# Tuning an antibody Fv against a bacterial endonuclease

The target was a bacterial endonuclease, or possibly one domain of it, and the binder was an antibody Fv.

Target sequence: MYFAYVLKNKNSGKYYHGHTDNLARRLFEHNEEKRHYAGVRGPWEIVYYEEFSTRSEAMEREKFFKGGSGREFLKNILNK

Starting design: VH: EVQLVQSGAEVKKPGESLKISCKGSGYNSDTLNFGWVRQMPGKGLEWMGVIAPLLSQIRYSPSFQGQVTISADKSISTAYLQWSSLKASDTAMYYCARQRVMAGGIPANWFLDVWGKGTTVTVSS VL: QSVLTQPPSASGTPGQRVTISCSGSSSNIGRFAVYWYQQLPGTAPKLFIYRNNKRPSGVPDRFSGSKSGTSASLAISGLRSEDEADYYCAASENELGHIVFGTGTKVTVL

Co-folded model of the target and the binder:
């Protein structure tokens, strides 16, 4: 099982988009004190994810989230 | 393998409060999303809402918004369904189920795959 | 609140093919995948068809699903007495995690 996920930085409000085969491990990795993602240190919170049968599908969905249509999709679900 | 264990049957009077539980166990149970489904005696299935504890997110069916409270304690992988003042019409079977979201080749869509055995709630004078 | 429409009952003799319709709208079935649940008497529902036409492990291949437009269908070929149950279709109602169920169909084996 693979996941495409969205994080929000608790301090800056910046978003990060990724994919993984283990959400809990990946969230922990993003929040290790020495870690920076997109030039921003934690803490990060997960705000959305979806499941996929293949890694390539999860990677394509990550690309969608980074694009204009994907950001509009996320804006609709995250503001509710 | 994921399992959902629901609290036992309840017999209550109108006006009383009630909180029933659904405990998840198994691999990745700390990331479970819990859907709640009502089935009134002799009737069909009704989706009530979902809680995603990892996302700190709760969604209600419009028919149940303001009628019940869904909550969770993620430290023990447990979701709750709660009434502040029961009515006779709340008499039903209440299921919890793992609610998932899948995409890939089609738009993201939501479904229930693992079900608890249900909690019977009887509200009578 | 939306609901998916199913016939209240369907019946057949052992070995026959039985189909169950599920009618929705452009906001649910027309947009999202369809799921089917079997509920045996006195038990919790069980997922039988996911993503329109796929079967979970352990579900016999005589169960099949299809979707066209705003409607879906569950077919049971080679009907057996153990198939006597209630069957519900379901779909997402929106992007926010809302699910809508069908009204249910009681299948009787004659």
């Amino acid at each position: 099982m693979y996941f495409a996920y969205v994080l929000k930085n608790k301090n800056s409000g910046k978003y990060y988009h990724g994919h993984t085969d283990n959400l809990a491990r990946r969230l922990f990795e993003h929040n290790e004190e020495k870690r920076h993602y997109a030039g921003v240190r934690g803490p990060w919170e997960i705000v959305y994810y979806e499941e996929f049968s293949t890694r390539s599908e999860a990677m394509e969905r990550e690309k969608f989230f980074k694009g204009g249509s994907g950001r509009e999709f996320l804006k609709n679900i995250l503001n509710k | 393998e994921v399992q959902l264990v629901q609290s036992g049957a309840e017999v209550k009077k109108p006006g009383e409060s009630l909180k029933i539980s659904c405990k998840g166990s198994g691999y990745n149970s700390d990331t479970l999303n819990f859907g709640w489904v009502r089935q009134m005696p002799g009737k069909g299935l009704e989706w009530m809402g979902v809680i995603a504890p990892l996302l700190s997110q709760i969604r209600y069916s419009p028919s149940f918004q303001g009628q019940v409270t869904i909550s969770a304690d993620k430290s023990i992988s447990t979701a709750y369904l709660q009434w502040s003042s029961l009515k006779a019409s709340d008499t039903a079977m209440y299921y919890c189920a793992r609610q998932r979201v899948m995409a890939g080749g089609i738009p993201a869509n939501w479904f229930l795959d693992v079900w608890g055995k249900g909690t019977t709630v009887t509200v009578s004078s | 609140q939306s609901v998916l429409t199913q016939p209240p009952s369907a019946s057949g003799t052992p070995g026959q093919r039985v189909t169950i319709s599920c009618s929705g709208s452009s906001s649910n079935i027309g947009r999202f995948a369809v799921y089917w649940y079997q509920q045996l008497p006195g038990t919790a529902p069980k997922l039988f068809i996911y993503r329109n036409n796929k079967r979970p492990s352990g579900v016999p291949d005589r169960f099949s699903g299809s979707k066209s437009g705003t409607s879906a269908s569950l077919a049971i070929s080679g009907l057996r007495s153990e198939d006597e149950a209630d069957y519900y279709c379901a779909a997402s109602e929106n992007e926010l995690g809302h699910i809508v169920f069908g009204t249910g169909t009681k299948v009787t084996v004659l």

The starting design sat along the target strand from Ile46 to Phe52 and reached the C-terminal helix and tail at Phe73, Ile77 and Lys80. Antibody residues are marked HC (heavy chain) or LC (light chain) and numbered sequentially along each chain; unmarked residues belong to the target.

All structures and changes in binding were computed, not measured. Each mutant was built on, and compared with, the best design so far, called the incumbent.

## 1. HC L54I/G104W/A108G

HC Leu54 packed against Ile46, HC Gly104 grazed Phe52 and Glu57, and HC Ala108 touched Glu50. The mutant was predicted to be damaging. It could not be placed reliably on the target, so the cause remained unclear, and the starting design stayed.

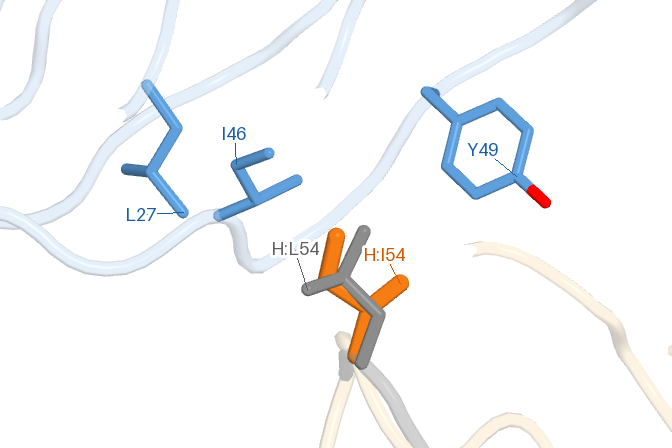
HC L54I near Leu27, Ile46 and Tyr49, with the old side chain gray, the new one orange and target residues blue. Dashes in these pictures mark polar contacts in a single prediction; the description keeps to bonds found in a majority of the models.

## 2. HC N28L/L55R and LC L96Y

HC Asn28 had no stable contact, HC Leu55 lay against Ile46, Val47 and Tyr49, and LC Leu96 touched Ile77 and Lys80. These substitutions were expected to help greatly, and the mutant became the incumbent.

The pose shifted. HC Arg55 hydrogen-bonded to the backbones of Val47 and Ile77 while packing against Tyr48 and Leu78. Arginine's long stem and hydrogen-bond donors probably suited bridging strand and helix. LC Tyr96 spread its ring over Phe73, Asn76 and Ile77, and HC Leu28 reached Leu23 and Ala24. Any of the three could have contributed.

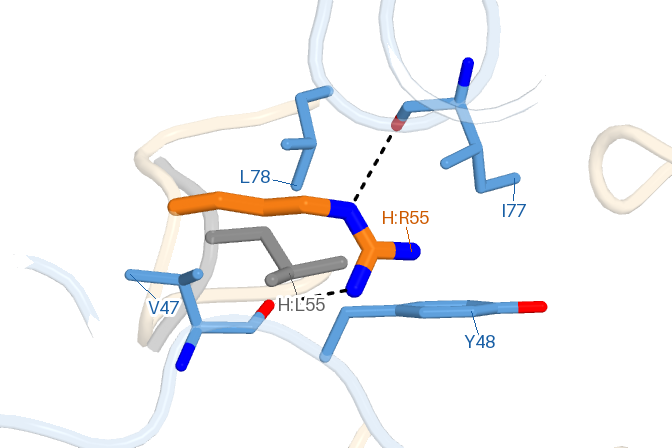
HC L55R with Val47, Tyr48, Ile77 and Leu78, the old binder overlaid on the new pose.

## 3. HC S56E/R59T/M102R

HC Ser56 made no lasting contact, HC Arg59 bonded to the Asn76 backbone, and HC Met102 rested on Glu51. The combination was expected to hurt and was dropped. HC Arg102 found Ser53, but HC Glu56 and HC Thr59 engaged nothing, and backbone bonds to Val47 and Glu51 disappeared. Threonine was probably too short to replace arginine.

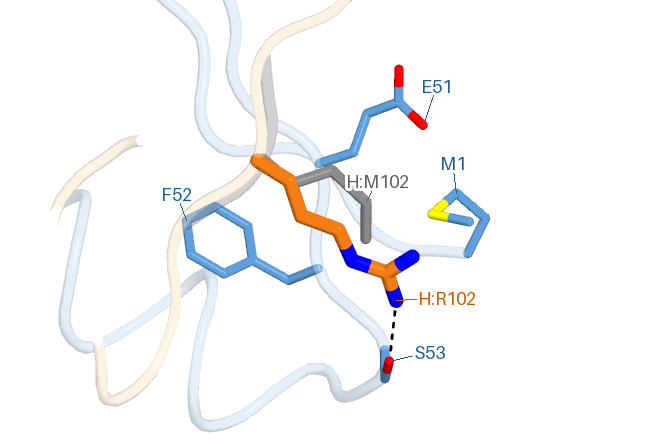
HC M102R beside Glu51, Phe52 and Ser53.

## 4. HC A103G and LC Y96D

HC Ala103 shared a backbone hydrogen bond with Glu51 and packed against Phe52, while LC Tyr96 covered Phe73, Asn76 and Ile77. Predicted to be severely damaging, the pair was discarded. HC Gly103 kept the bond but lost the packing, and LC Asp96 only brushed Ile77. Both removed nonpolar surface, the likely cost.

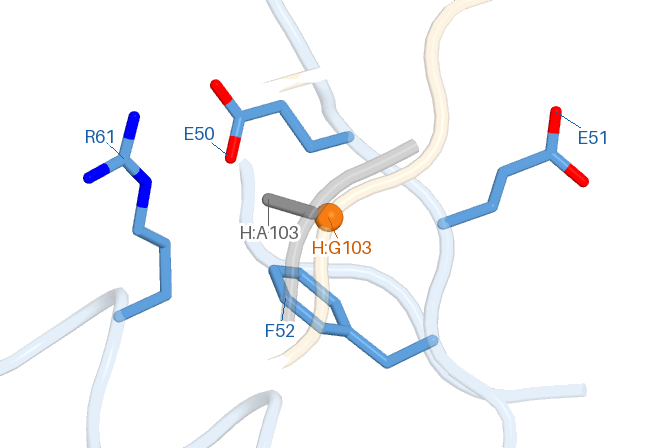
HC A103G with Glu50, Glu51, Phe52 and Arg61.

## 5. HC Y27E/G104L and LC E95D

HC Tyr27 skimmed Asn22 and Ala24, HC Gly104 lay lightly against Phe52 and Glu57, and LC Glu95 packed against Phe73. The changes were expected to hurt badly, so the incumbent stood. No dependable pose emerged to explain why.

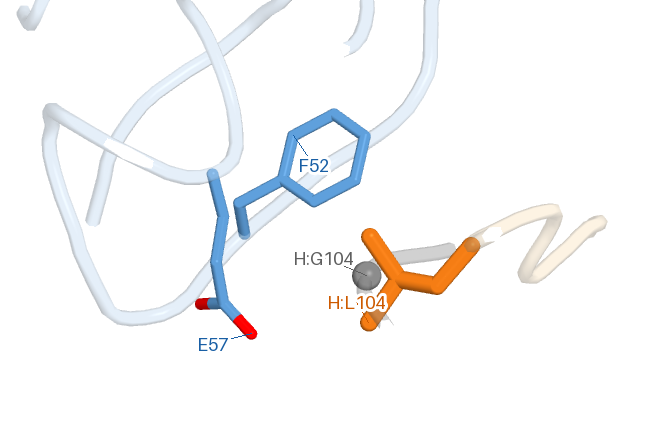
HC G104L near Phe52 and Glu57.

## 6. HC Y27F/M102L/G104N

HC Tyr27 and HC Gly104 had only those glancing contacts, and HC Met102 leaned on Glu51. This mutant was predicted to be damaging and was set aside. HC Leu102 still touched Glu51, and HC Asn104 packed against Phe52 and hydrogen-bonded to Glu57. However, HC Phe27 engaged nothing, HC Leu28 left Ala24, and HC Arg55 lost its Val47 bond. Those losses may have outweighed the local gain.

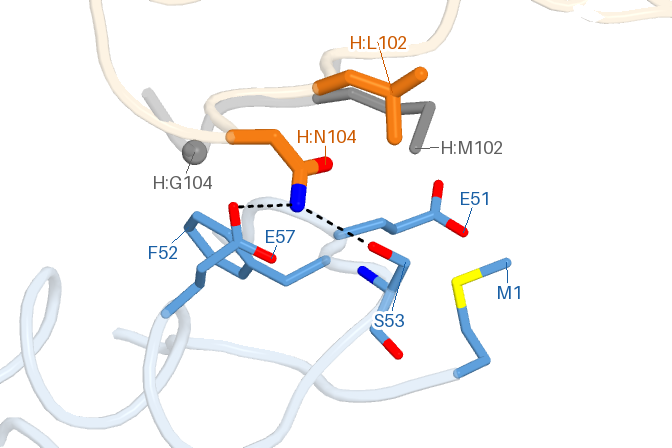
HC G104N/M102L with Glu51, Phe52, Ser53 and Glu57.

## 7. HC R100N/G104S and LC Y96A

HC Arg100 formed a salt bridge with Glu51, HC Gly104 grazed Phe52 and Glu57, and LC Tyr96 lay on the C-terminal helix. The prediction was strongly damaging, and the mutant was rejected. No credible pose was found, though removing both a charge pair and an aromatic contact was a plausible cause.

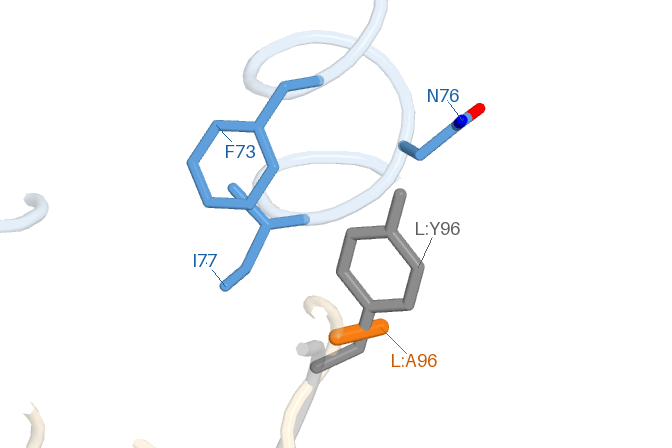
LC Y96A facing Phe73, Asn76 and Ile77.

## 8. HC M102R/L112M and LC E95Q

HC Met102 packed against Glu51, HC Leu112 had no regular partner, and LC Glu95 touched Phe73. The set was predicted to be advantageous and became the incumbent.

HC Arg102 packed against Glu51 and bonded to its backbone, while HC Ala103 lost its own bond there. LC Gln95 kept Phe73, and HC Met112 made no stable contact. Added positive charge may have suited this glutamate-rich surface, but HC M102R had also appeared in mutant 3, so its companions evidently mattered.

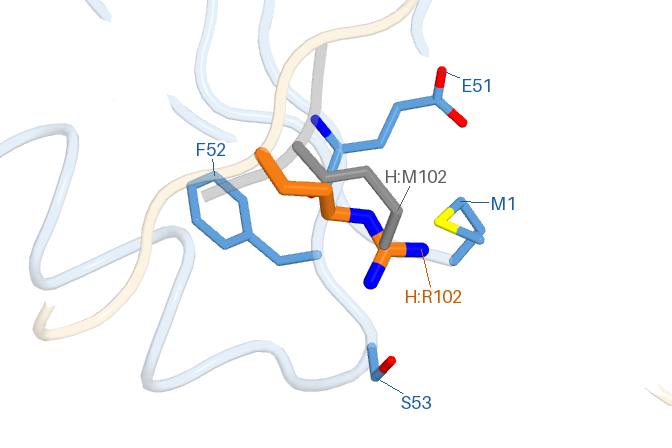
HC M102R with Glu51, Phe52 and Ser53.

## 9. HC R55Y/Q57G

HC Arg55 bonded to the Val47 and Ile77 backbones and packed against Val47, Tyr48 and Leu78. HC Gln57 bonded to the Ile77 and Asn79 backbones. Replacing both was expected to hurt greatly, and the incumbent remained. HC Tyr55 preserved the packing but neither position kept its bonds, and HC Arg59 lost its bond to Asn79. Nonpolar contact alone seemed insufficient here.

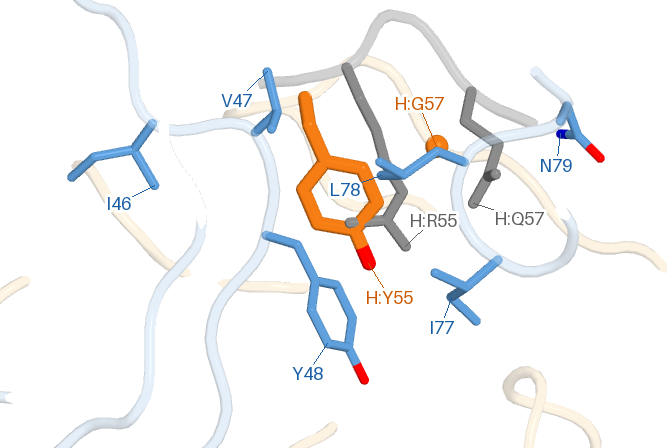
HC R55Y/Q57G among Val47, Tyr48, Ile77, Leu78 and Asn79.

## 10. HC D30L/R59A/P107D

HC Arg59 now held the Asn79 and Lys80 backbones, whereas HC Asp30 and HC Pro107 had no consistent partners. The mutant, predicted to be damaging, was not kept. None of the new residues engaged the target steadily. HC Ile106 gained Arg61 and Phe64, but HC Gln57 lost both bonds and HC Arg55 one. Shortening HC Arg59 probably loosened the neighboring bonds too.

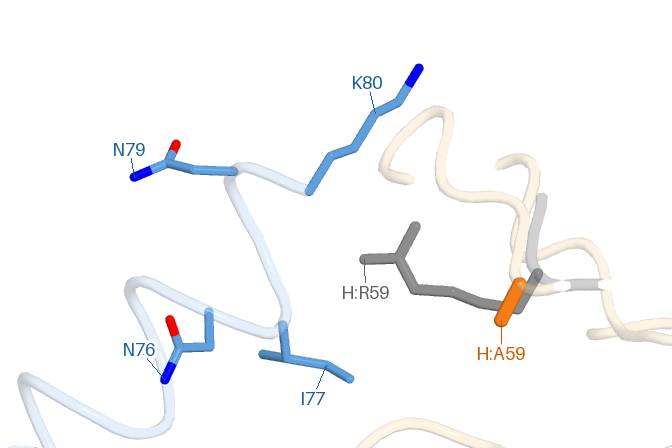
HC R59A near Asn76, Ile77, Asn79 and Lys80.

## 11. HC G104I/P107D

HC Gly104 just reached Phe52 and Glu57, and HC Pro107 had no stable contact. The pair was expected to help, and it was carried forward.

Neither new side chain made a lasting contact, but their neighbors did. HC Arg102 packed against Phe52 and formed a salt bridge with Glu57, while HC Ala103 and HC Ile106 made backbone bonds to Glu50 and Arg61, respectively. Exchanging glycine and proline may have reshaped CDR-H3. The Arg61 bond had also accompanied HC P107D in mutant 10, although neither substitution was tested alone.

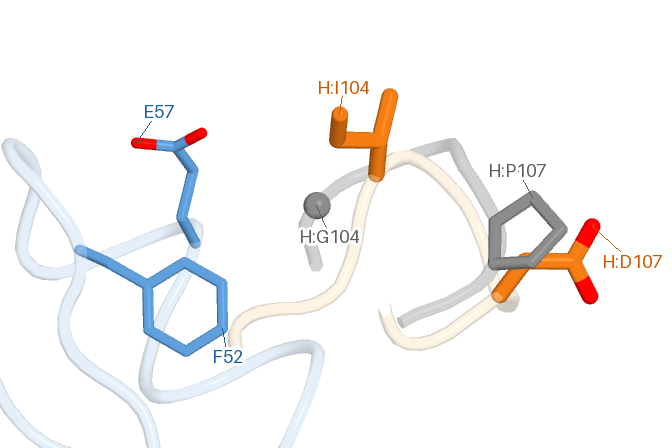
HC G104I/P107D with Phe52 and Glu57.

## 12. HC T31N/V101N/R102L

HC Thr31 hydrogen-bonded to and packed against Tyr49, HC Val101 touched Tyr48, and HC Arg102 engaged Phe52 and Glu57. A strongly damaging prediction left the incumbent in place. There was no trustworthy pose to inspect, but leucine could not have kept the salt bridge.

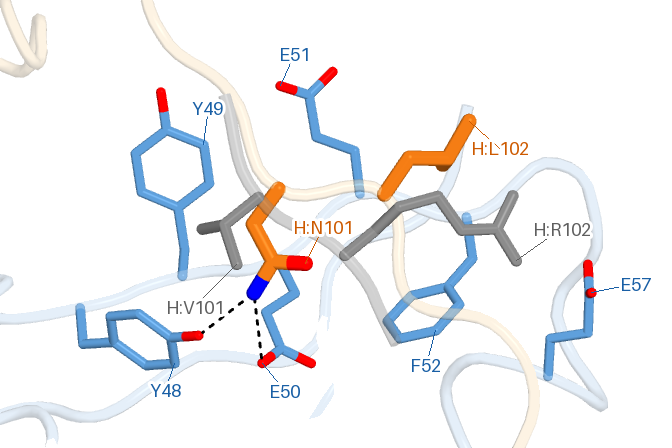
HC V101N/R102L along Tyr48 to Phe52, with Glu57.

## 13. HC Y27G/R59Y

HC Tyr27 brushed Phe3, and HC Arg59 bonded to the Asn79 and Lys80 backbones. These substitutions were expected to hurt badly and were abandoned. HC Gly27 engaged nothing, HC Tyr59 merely packed against Lys80, and HC Gln57 lost its Asn79 bond. Like threonine and alanine, tyrosine apparently could not supply arginine's hydrogen bonds.

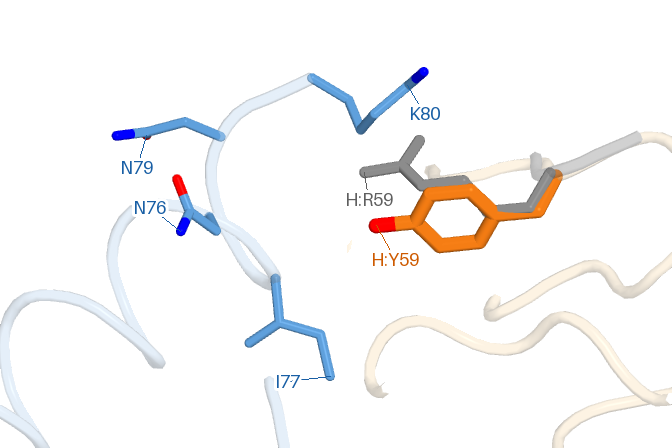
HC R59Y beside Asn76, Ile77, Asn79 and Lys80.

## 14. HC L54V/A103L

HC Leu54 packed against Ile46 and Val47. HC Ala103 sat against Phe52 and Arg61, its backbone bonded to Glu50. The mutant was predicted to be severely damaging and went no further. With no reliable pose, lost reach at HC 54 and crowding at HC 103 remained guesses.

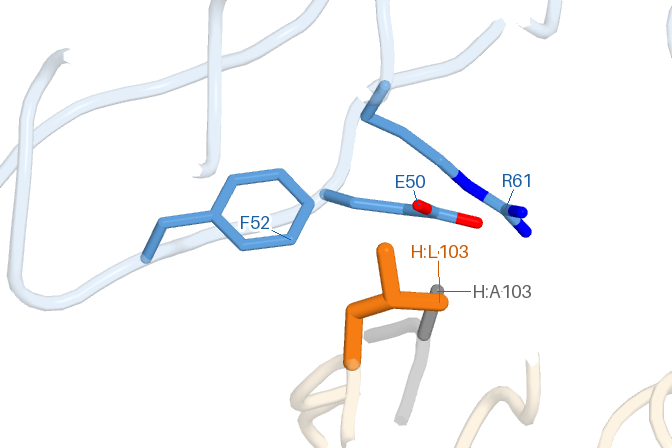
HC A103L with Glu50, Phe52 and Arg61.

## 15. HC L28Q/T31R/R102K

HC Leu28 now touched Phe3, HC Thr31 held Tyr49, and HC Arg102 met Phe52 and Glu57. Together the changes were expected to hurt greatly, and the incumbent was retained. HC Gln28 traded Phe3 for a hydrogen bond to Tyr49, against which HC Arg31 only packed. HC Lys102 just grazed Glu51 and Ser53, suggesting that charge alone did not replace arginine's flat guanidinium group.

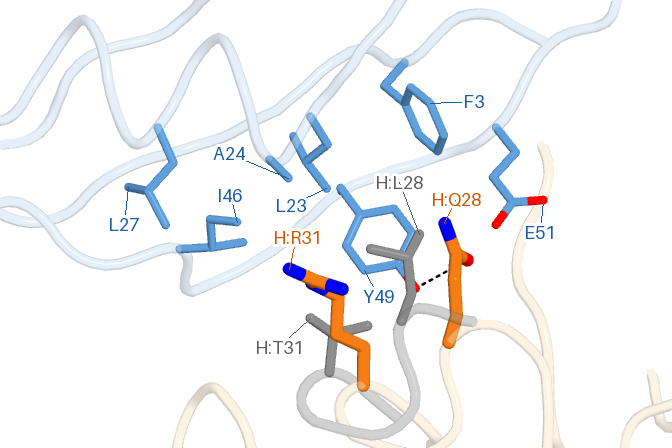
HC L28Q/T31R near Phe3, Ile46, Tyr49 and Glu51.

## 16. HC L54Y/R102E

HC Leu54 lay on Ile46 and Val47, and HC Arg102 packed against Phe52 and paired with Glu57. This pair was predicted to be highly damaging and was rejected. HC Tyr54 added Tyr49 to its contacts, but HC Arg55 lost both backbone bonds, and HC Glu102 scarcely touched Glu51. The bulkier ring may have displaced its neighbor, and nearby glutamates probably repelled the new acid.

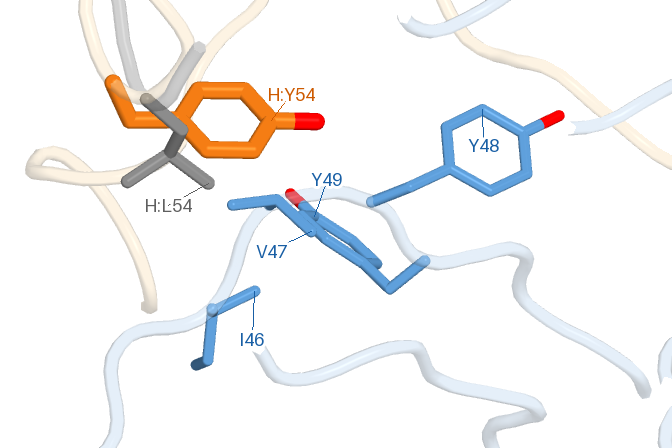
HC L54Y against Ile46, Val47, Tyr48 and Tyr49.

## The final design and what the target wants

Mutant 11 was best overall, carrying HC N28L/L55R/M102R/G104I/P107D/L112M and LC E95Q/L96Y. It was predicted to bind far better than the start, with a confidently modelled interface.

Final design: VH: EVQLVQSGAEVKKPGESLKISCKGSGYLSDTLNFGWVRQMPGKGLEWMGVIAPLRSQIRYSPSFQGQVTISADKSISTAYLQWSSLKASDTAMYYCARQRVRAIGIDANWFMDVWGKGTTVTVSS VL: QSVLTQPPSASGTPGQRVTISCSGSSSNIGRFAVYWYQQLPGTAPKLFIYRNNKRPSGVPDRFSGSKSGTSASLAISGLRSEDEADYYCAASENQYGHIVFGTGTKVTVL

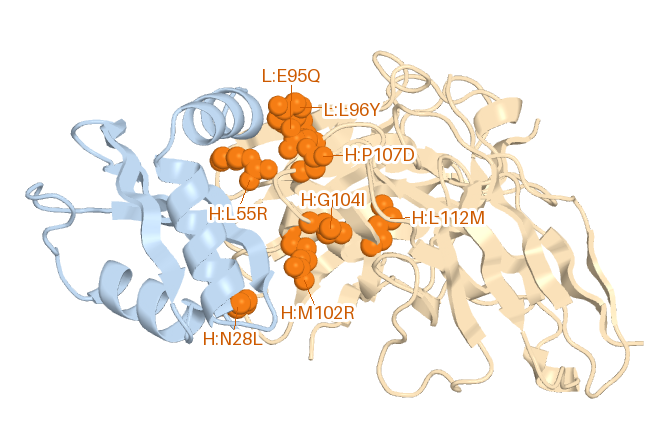
The final complex, with the target pale blue, the binder pale orange and side chains that differ from the start as orange spheres.

The predictions favored long hydrogen-bond donors in CDR-H2: HC Arg55 bridging the Val47 and Ile77 backbones, with HC Gln57 and HC Arg59 holding the target's C-terminal backbone. They also favored HC Arg100 and HC Arg102 opposite Glu51 and Glu57.

The preferred packing came from aromatic LC Tyr96 on Phe73 and Ile77, HC Leu54 on Ile46 and Val47, HC Leu28 on Phe3, and small HC Ala103 against Phe52 and Arg61. HC Thr31 added a hydrogen bond to Tyr49.

Since substitutions always came in groups, each preference is an inference. On that basis, the predictions argued against removing the CDR-H2 donors, shrinking LC Tyr96, resizing HC Ala103 or placing an acid at HC 102, and against gaining a local contact at the expense of the backbone hydrogen bonds.